# Side-chain swaps in a nanobody designed against ZapA

The target was ZapA from Spirochaetales, a bacterial cell division protein. The sequence used may represent a single domain of it.

Target sequence: MGKLKIEMLGTSFTIQANEDNEYLEKLLGYYKRITDDVNKIDSIKNPLQTAILSGIMICDELYKEKQAKVAMENGEYVPVENDMDTLEIERRTQNMIDKIDKVL

Starting nanobody (VHH) sequence: QVQLVETGGGLVQAGGSLRLSCVASGGNAIITFMGWFRQAPGKERDFVAGILWYLGSTYYQDSVKGRFTISRDNAKNTVYLQMNSLKPEDTAVYYCKAEVFIVGGGLEEVDVWGRGTLVTVSS

The two are predicted to dock like this:
């Protein structure tokens, strides 16, 4: 049973899980590396904005890891060369789904 | 705004080793991925290795797996490619790529490419 006190972004609280302390510290370390970089951006001064954007960065990496695993299992890698915006993100997601369907 | 500079290319004999470095510079941007691509004469640019910037997951083209190692130093905004057991077919211009979020008047994700560094492996 692991416990971790979190002190960041102007708040403090404790989490507890059926994981050991080392694992919980790794999760916090991963998140802190992202929030530290987001905090350095001059236009972002609100801790809530920092937390939300950090969460989006995590989601981006999670999605990329999922898609890379599917591509490798199918013996295929597809390079990504496009500029990204909201509409492009949606289009690329659909394109990857379509490619997966074609190889299944 | 974000610029990538590769170093470490050169001429090496087969079986030898080289280490490529790519340094990212520029403000108001968050790197989420860095990787290496290569282009041999007359061929398309191919993926070599990549790393998710914060998560640290690594990905390799099958032909380099076990010979090449990608790593990063987040504090220096630098990605490295250690290339061991080099073969003549590894001869190519190696390009660094970064996927970055630009934060300014809005949020935009863009791809940034370096100028490339030539690696020549002689038999």
């Amino acid at each position: 049973m692991g416990k971790l006190k979190i002190e960041m972004l102007g708040t403090s609280f404790t989490i507890q899980a059926n994981e050991d302390n080392e694992y919980l510290e790794k999760l916090l370390g991963y998140y802190k590396r992202i929030t530290d970089d987001v905090n350095k951006i001059d236009s972002i001064k609100n801790p809530l904005q920092t937390a939300i954007l950090s969460g989006i960065m995590i989601c981006d990496e999670l999605y990329k890891e999922k898609q890379a695993k599917v591509a490798m299992e199918n013996g295929e890698y597809v390079p990504v060369e496009n500029d990204m915006d909201t509409l492009e993100i949606e289009r690329r997601t659909q394109n990857m789904i379509d490619k997966i369907d074609k190889v299944l | 705004q974000v610029q990538l500079v590769e170093t470490g290319g050169g001429l090496v004999q087969a079986g030898g080793s080289l280490r490529l470095s790519c340094v990212a510079s520029g403000g108001n941007a968050i790197i989420t991925f860095m990787g290496w691509f290569r282009q041999a004469p007359g061929k398309e640019r191919d993926f070599v290795a990549g790393i998710l910037w914060y998560l640290g997951s690594t990905y390799y083209q099958d032909s380099v797996k076990g010979r090449f190692t990608i790593s990063r130093d987040n504090a220096k905004n630098t990605v490295y490619l250690q290339m061991n057991s080099l073969k003549p077919e590894d001869t190519a211009v190696y390009y660094c790529k970064a996927e970055v979020f630009i934060v300014g008047g809005g949020l935009e994700e863009v791809d940034v490419w370096g100028r490339g560094t030539l690696v020549t492996v002689s038999s």

The site was mostly helical. It combined hydrophobic target residues, including Ile34, Val38, Leu53 and Met57, with charged ones such as Asp37, Asp60, Glu61, Lys64 and Glu65, and was bordered by loops around Ile41 and Tyr77. Residues are numbered sequentially along each chain, without an antibody numbering scheme. All structures, gains, losses and neutral effects described here were computed rather than measured. The starting nanobody served as the first lead.

## Round 1: Y59F/V103G

Y59F/V103G was a probable wash against the target. In the binder's CDR2, Tyr59 had rested against target Ala68 and Met72, whereas Phe59 kept only Ala68. In CDR3, glycine gave up the packing of Val103 against target Ile41 and Ile44. The pose shifted, bringing binder Asn28 against target Asp42 and binder Tyr54 against target Met57, which may have offset the losses. Neither swap was kept.

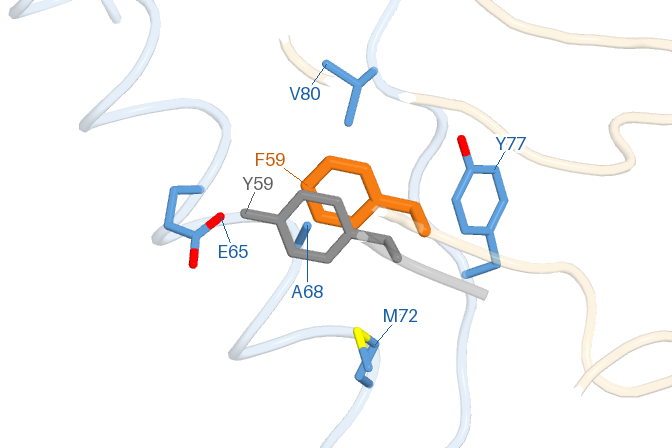
Y59F near target Ala68 and Met72, with the old side chain in gray, the new one in orange and target residues in blue. Each close-up shows one of several predicted models, with close polar atoms joined by dashes; some don't hold up in repeat predictions, and the text doesn't count them.

## Round 2: Y59L/E108H

With Y59L/E108H in place, the binder was predicted to underperform the current lead. Leucine removed the ring that had lain against target Ala68 and Met72, while binder Glu108 in CDR3 had no stable partner to lose. The variant could not be placed reliably, leaving the cause unresolved, and it was set aside.

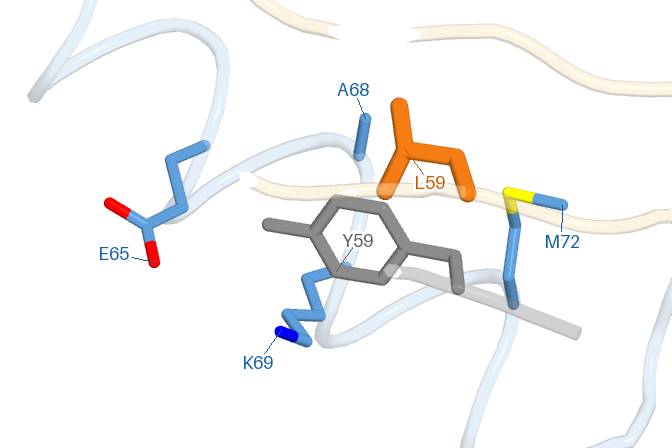
Y59L beside target Glu65, Ala68, Lys69 and Met72.

## Round 3: T32Y/Y54I

For T32Y/Y54I, the prediction was a large regression from the current lead. Binder Thr32 in CDR1 had hydrogen-bonded to target Asp60 and Lys64. Binder Tyr54 in CDR2 had nestled among target Tyr30, Arg33, Ile34, Asp37 and Glu61, with a hydrogen bond to Asp37. No dependable pose emerged, and the pair was dropped. Crowding at position 32 and the loss of a ring and hydroxyl at 54 were both plausible causes.

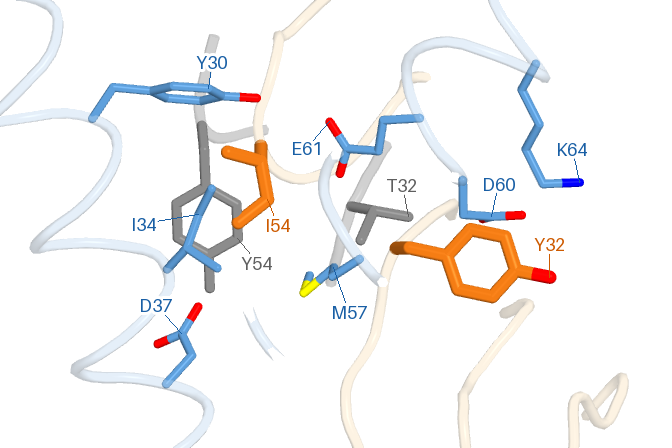
T32Y and Y54I among target Tyr30, Ile34, Asp37, Asp60 and Lys64.

## Round 4: I30V/Y54S

I30V/Y54S was a probable impairment, and a large one. Valine shortened the CDR1 side chain that had touched target Val38 and Ile41. Serine kept a hydroxyl at binder position 54, but presumably lacked both tyrosine's reach toward target Asp37 and its broad packing surface. The variant had no trustworthy pose and was discarded.

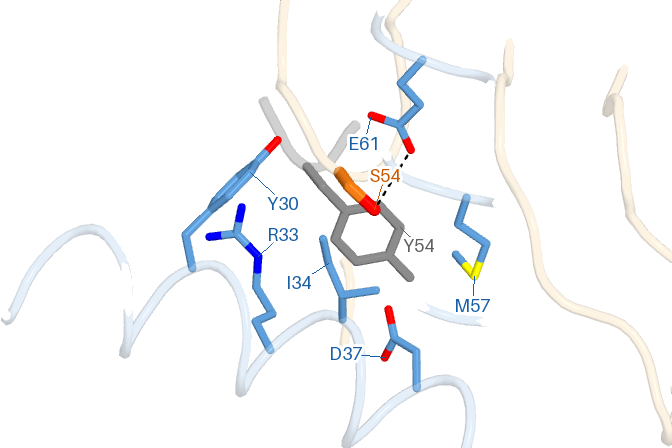
Y54S with target Tyr30, Arg33, Ile34, Asp37 and Glu61.

## Round 5: S57A

With S57A in place, the binder was predicted to match the current lead. Removing this CDR2 hydroxyl cost a hydrogen bond to target Glu65. In a shifted pose, however, binder Ala57 and Leu55 met target Glu90, while binder Thr58 and Tyr60 bonded to the target backbone at Val80 and Val78, respectively. These gains may have balanced the loss. The lead kept its serine.

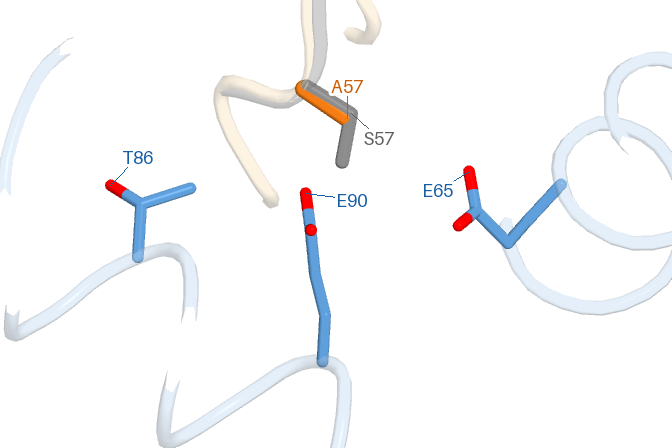
S57A near target Glu65, Thr86 and Glu90, with the old binder superimposed on the new pose.

## Round 6: T32S

For T32S, the computed result was an improvement on the current lead. Serine preserved threonine's hydrogen bonds to target Asp60 and Lys64 while shedding a methyl group. As the pose adjusted, binder Tyr60 formed a backbone-to-backbone hydrogen bond with target Val78 and leaned on target Val80, and binder Lys65 also reached Val78. The smaller side chain may have let the nanobody settle more comfortably. This variant became the current lead.

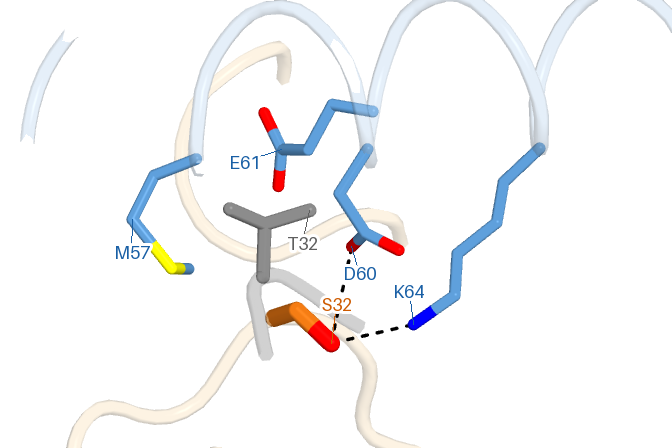
T32S beside target Met57, Asp60, Glu61 and Lys64.

## Round 7: S32T/E99K

S32T/E99K was a probable impairment. The restored threonine only grazed the target, and the charge reversal in CDR3 traded a salt bridge with target Lys64 for one with target Glu81. The binder moved, and its Tyr60 lost target Val78 and Val80. Because S32T undid the preceding gain, the decline could not be pinned on E99K. Neither swap was retained.

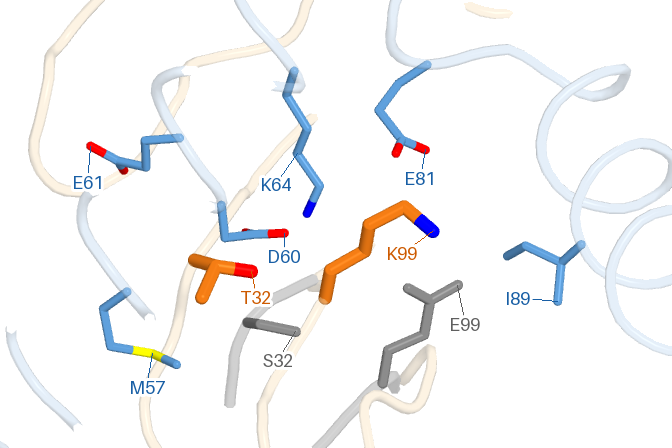
S32T and E99K with target Asp60, Lys64 and Glu81.

## Round 8: L52R/F101N

With L52R/F101N, the binder was expected to fall behind the current lead. Binder Leu52 in CDR2 had lain against target Lys64 and Glu65; arginine met target Glu61 instead and put a positive charge near Lys64. In CDR3, Asn101 kept phenylalanine's contact with target Met57 but lost Asp60. Binder Ser32 also lost its hydrogen bonds as the pose changed. Repulsion and reduced packing could each have contributed, and the lead stood.

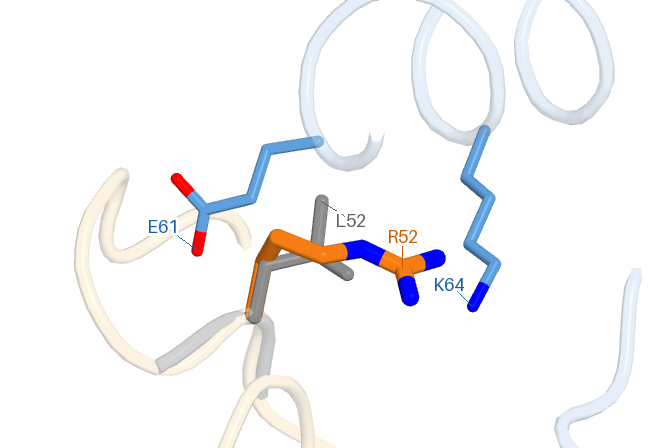
L52R near target Glu61 and Lys64, with the old binder overlaid on the new pose.

## Round 9: N28H/Y54M

The prediction for N28H/Y54M was a steep regression from the current lead. Binder Asn28 in CDR1 had only brushed target Ile41 and Asp42, whereas binder Tyr54 had been extensively engaged. Flexible methionine offered neither its flat ring nor its hydroxyl for target Asp37. That explanation remained tentative without a credible pose or separate swaps, and the pair was rejected.

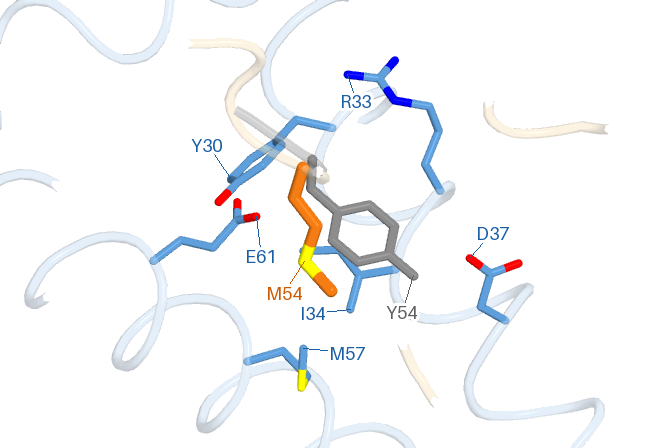
Y54M among target Tyr30, Ile34 and Asp37, with the variant placed on the earlier design's pose.

## Round 10: L55F/G56E

L55F/G56E, both in CDR2, amounted to a probable wash. Binder position 55 exchanged contact with target Tyr30 for packing against Ile58, Glu61, Leu62 and Glu65, and binder Glu56 gained a salt bridge to target Arg33. The accompanying shift cost contacts with target Tyr77, Val78 and Val80, perhaps cancelling the benefit. The lead was unchanged.

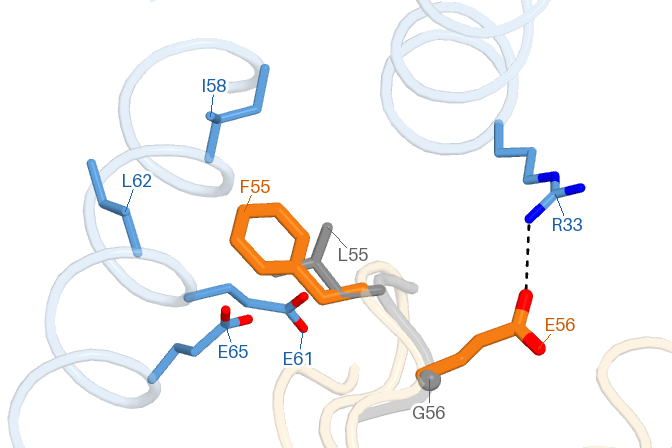
L55F and G56E with target Arg33, Ile58, Glu61 and Leu62, with the old binder aligned to the new pose.

## Round 11: S32Y

With S32Y alone, the binder was predicted to fall far below the current lead. No convincing pose remained, and serine was retained. Since both serine and threonine could bond to target Asp60 and Lys64, tyrosine was probably too bulky to put its hydroxyl in the same place.

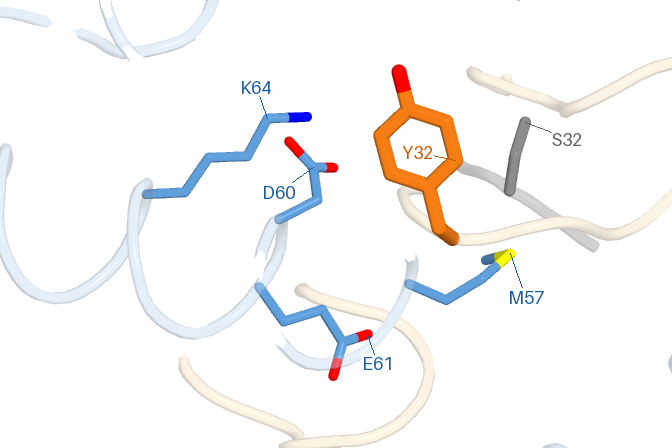
S32Y beside target Met57, Asp60, Glu61 and Lys64.

## Round 12: A29D/Y59G

For A29D/Y59G, the computed outcome was a regression from the current lead. Binder position 29 in CDR1 made no lasting contact before or after. In the lead, binder Tyr59 hydrogen-bonded to target Glu65 and packed against Ala68, Met72 and Tyr77, all of which glycine forfeited. The pose moved, also separating binder framework residue Phe47 from target Tyr77. Tyr59 may therefore have steadied this edge of the interface. Both swaps were dropped.

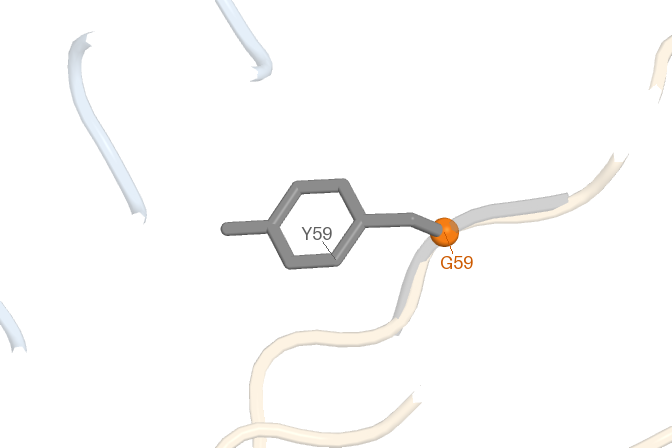
Y59G with the old binder laid over the new pose and no target residue close enough to draw.

## Round 13: Y59I/F101Y

Y59I/F101Y was a probable impairment. Of tyrosine's former partners, binder Ile59 kept only target Tyr77. Binder Tyr101 added a hydrogen bond to target Asp60, but binder Ser32 lost its own bond to that residue, and contacts with target Val78 and Val80 lapsed in the altered pose. The new bond apparently did not repay these losses, and neither swap advanced.

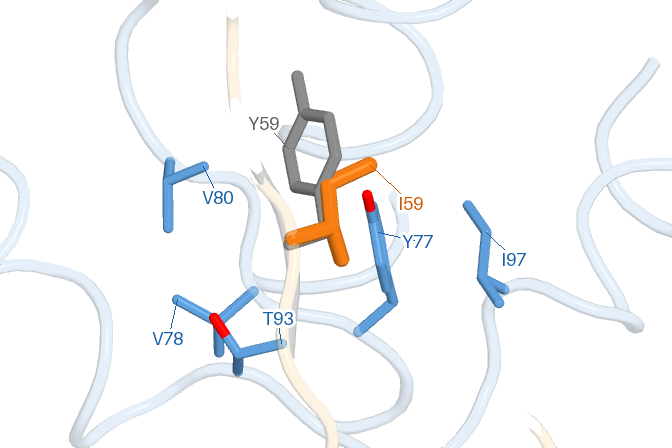
Y59I near target Tyr77, Val78 and Val80, with the old binder superimposed on the new pose.

## Round 14: G105D

With G105D in place, the binder was expected to equal the current lead. Neither glycine nor aspartate at this CDR3 position engaged the target consistently, which probably explained why the added charge mattered little. The lead stayed as it was.

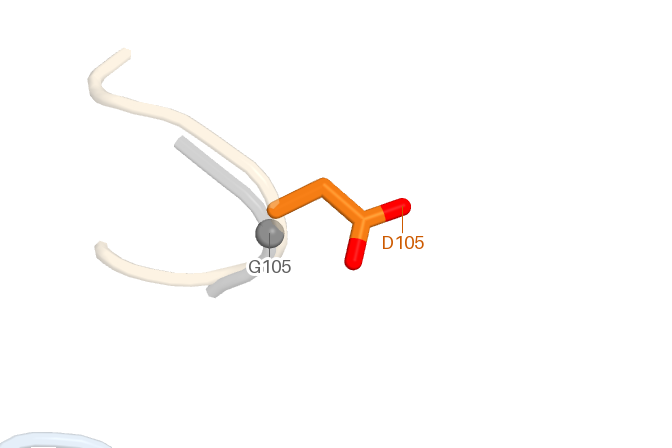
G105D, with no target residue near enough to be shown.

## Round 15: Y54W/T58S

The modelled result for Y54W/T58S was a large regression from the current lead. Binder Thr58 in CDR2 had merely skimmed target Pro79 and Val80. Tryptophan kept binder position 54 aromatic, but its larger ring may have fitted poorly against target Tyr30 and Ile34, and it lacked tyrosine's hydroxyl for target Asp37. The pose was too uncertain to confirm this, and the variant was discarded.

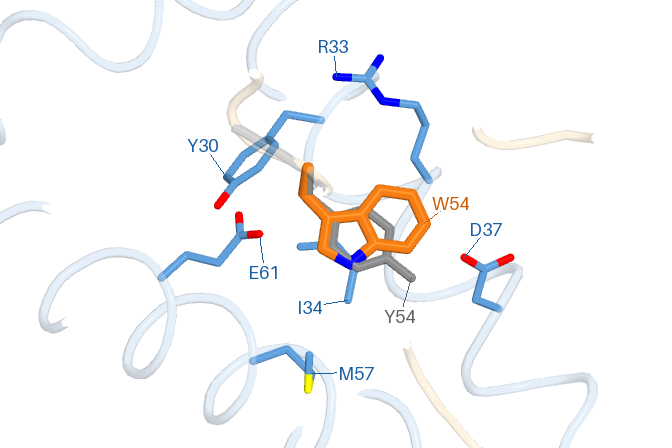
Y54W among target Tyr30, Ile34 and Asp37, with the variant overlaid on the earlier design's pose.

## Round 16: F33R/G105D

F33R/G105D was a probable improvement. Since G105D alone had been neutral in the same lead, the gain pointed to F33R in CDR1. Binder Phe33 had scarcely reached target Lys64, whereas arginine packed against it. This also brought like charges together, so the contacts did not fully explain the result. Both swaps entered the current lead.

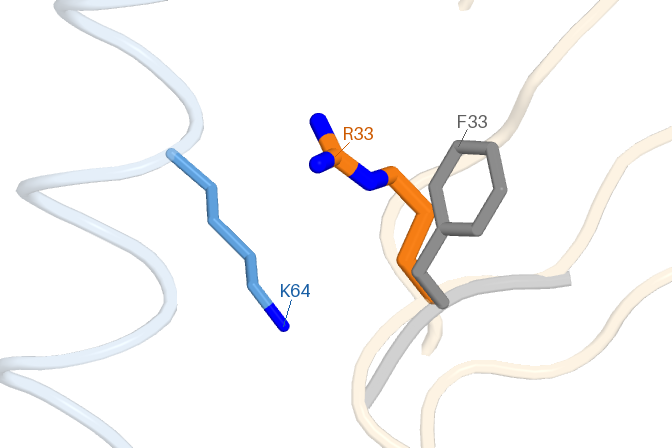
The binder's F33R swap beside target Lys64.

## Round 17: I30L/L55Y

With I30L/L55Y in place, the binder was predicted to outperform the current lead. Binder Leu30 kept isoleucine's contacts with target Val38, Ile41 and Met57 and added Asp37 and Leu53, suggesting that its branching better suited this largely hydrophobic patch. Binder Tyr55 preserved the packing against target Tyr30 and Glu65 and the backbone hydrogen bond to Glu61. Elsewhere, binder Asn28 bonded to the backbone of target Asp42, and binder Arg72 no longer sat close to the like-charged target Arg33. Neither swap could be credited alone, and both were carried forward.

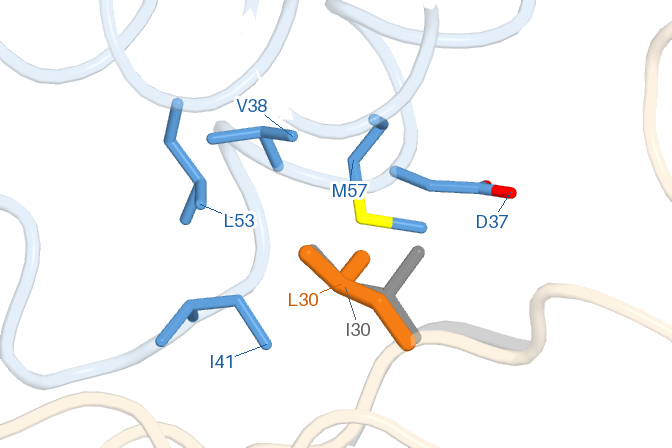
I30L among target Asp37, Val38, Ile41, Leu53 and Met57.

## Round 18: R33F/Y55F

For R33F/Y55F, the prediction was a regression from the current lead. Restoring binder Phe33 left only a faint contact with target Lys64. Without its hydroxyl, the ring at binder position 55 lay against target Ile58, Glu61 and Leu62, and both it and binder Tyr54 lost target Tyr30. Binder Arg72 again approached target Arg33. Either swap could have been responsible, and neither was kept.

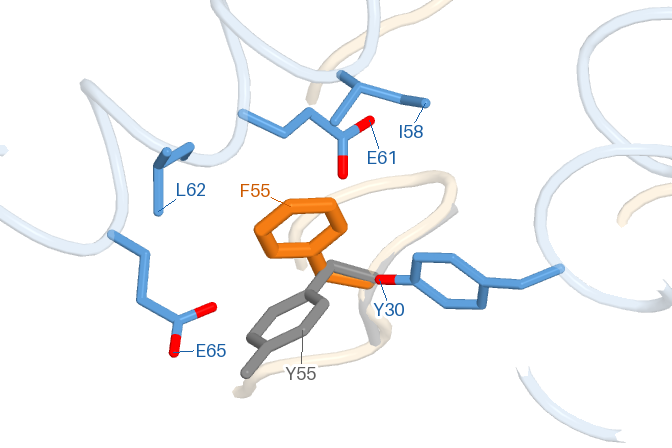
Y55F near target Tyr30, Ile58, Leu62 and Glu65, with the old binder aligned to the new pose.

## Round 19: L52F/T58V

L52F/T58V was a probable impairment. Binder Phe52 added target Glu61 and Ala68 to leucine's contacts, while binder position 58 remained unengaged. However, binder Ser57 lost its hydrogen bond to target Glu65, and binder Arg72 drew near target Arg33. These polar costs may have outweighed the broader packing, and the pair was set aside.

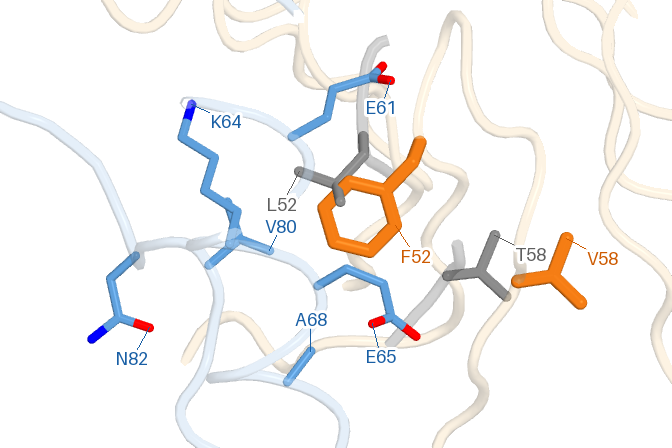
L52F and T58V with target Glu61, Lys64, Glu65, Ala68 and Val80.

## The final design and the preferences of the site

The best design was the lead from round 17, carrying I30L/T32S/F33R/L55Y/G105D. It was predicted to be far better than the starting nanobody, although confidence in its modelled interface was moderate.

Final sequence: QVQLVETGGGLVQAGGSLRLSCVASGGNALISRMGWFRQAPGKERDFVAGILWYYGSTYYQDSVKGRFTISRDNAKNTVYLQMNSLKPEDTAVYYCKAEVFIVGDGLEEVDVWGRGTLVTVSS

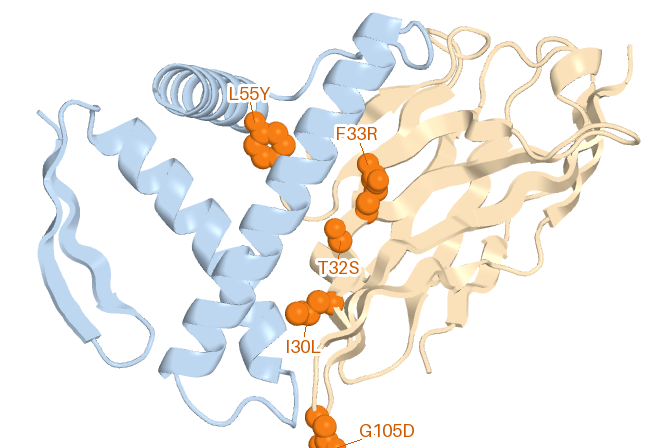
The final complex, with the target in pale blue, the binder in pale orange and side chains that differ from the start as orange spheres.

In the binder's CDR1, the predictions favored a small hydroxyl-bearing residue at 32, with serine preferred to threonine beside target Asp60 and Lys64. They also favored arginine over phenylalanine at 33, despite the neighboring positive charge. Binder Leu30, on the patch around target Val38 and Met57, was favored jointly with binder Tyr55 in CDR2.

Elsewhere in CDR2, the predictions supported keeping Tyr54, whose ring and hydroxyl suited target Tyr30, Ile34 and Asp37. Every variant that replaced it fared far worse, though each carried a second swap. Binder Leu52 and an aromatic residue at 59 had support too, likewise from paired swaps. In CDR3, the final model retained the hydrophobic Phe101, Val103 and Leu107 against target Met57, Ile41 and Leu53, and the acidic Glu99 and Glu109 against target Lys64, although their individual contributions were not isolated. Binder position 105 tolerated a negative charge.

The predictions argued against bulk at binder position 32 and, less directly, against replacing Tyr54, enlarging Leu52 or removing the ring at 59. They tended not to reward new contacts that came at the expense of existing ones.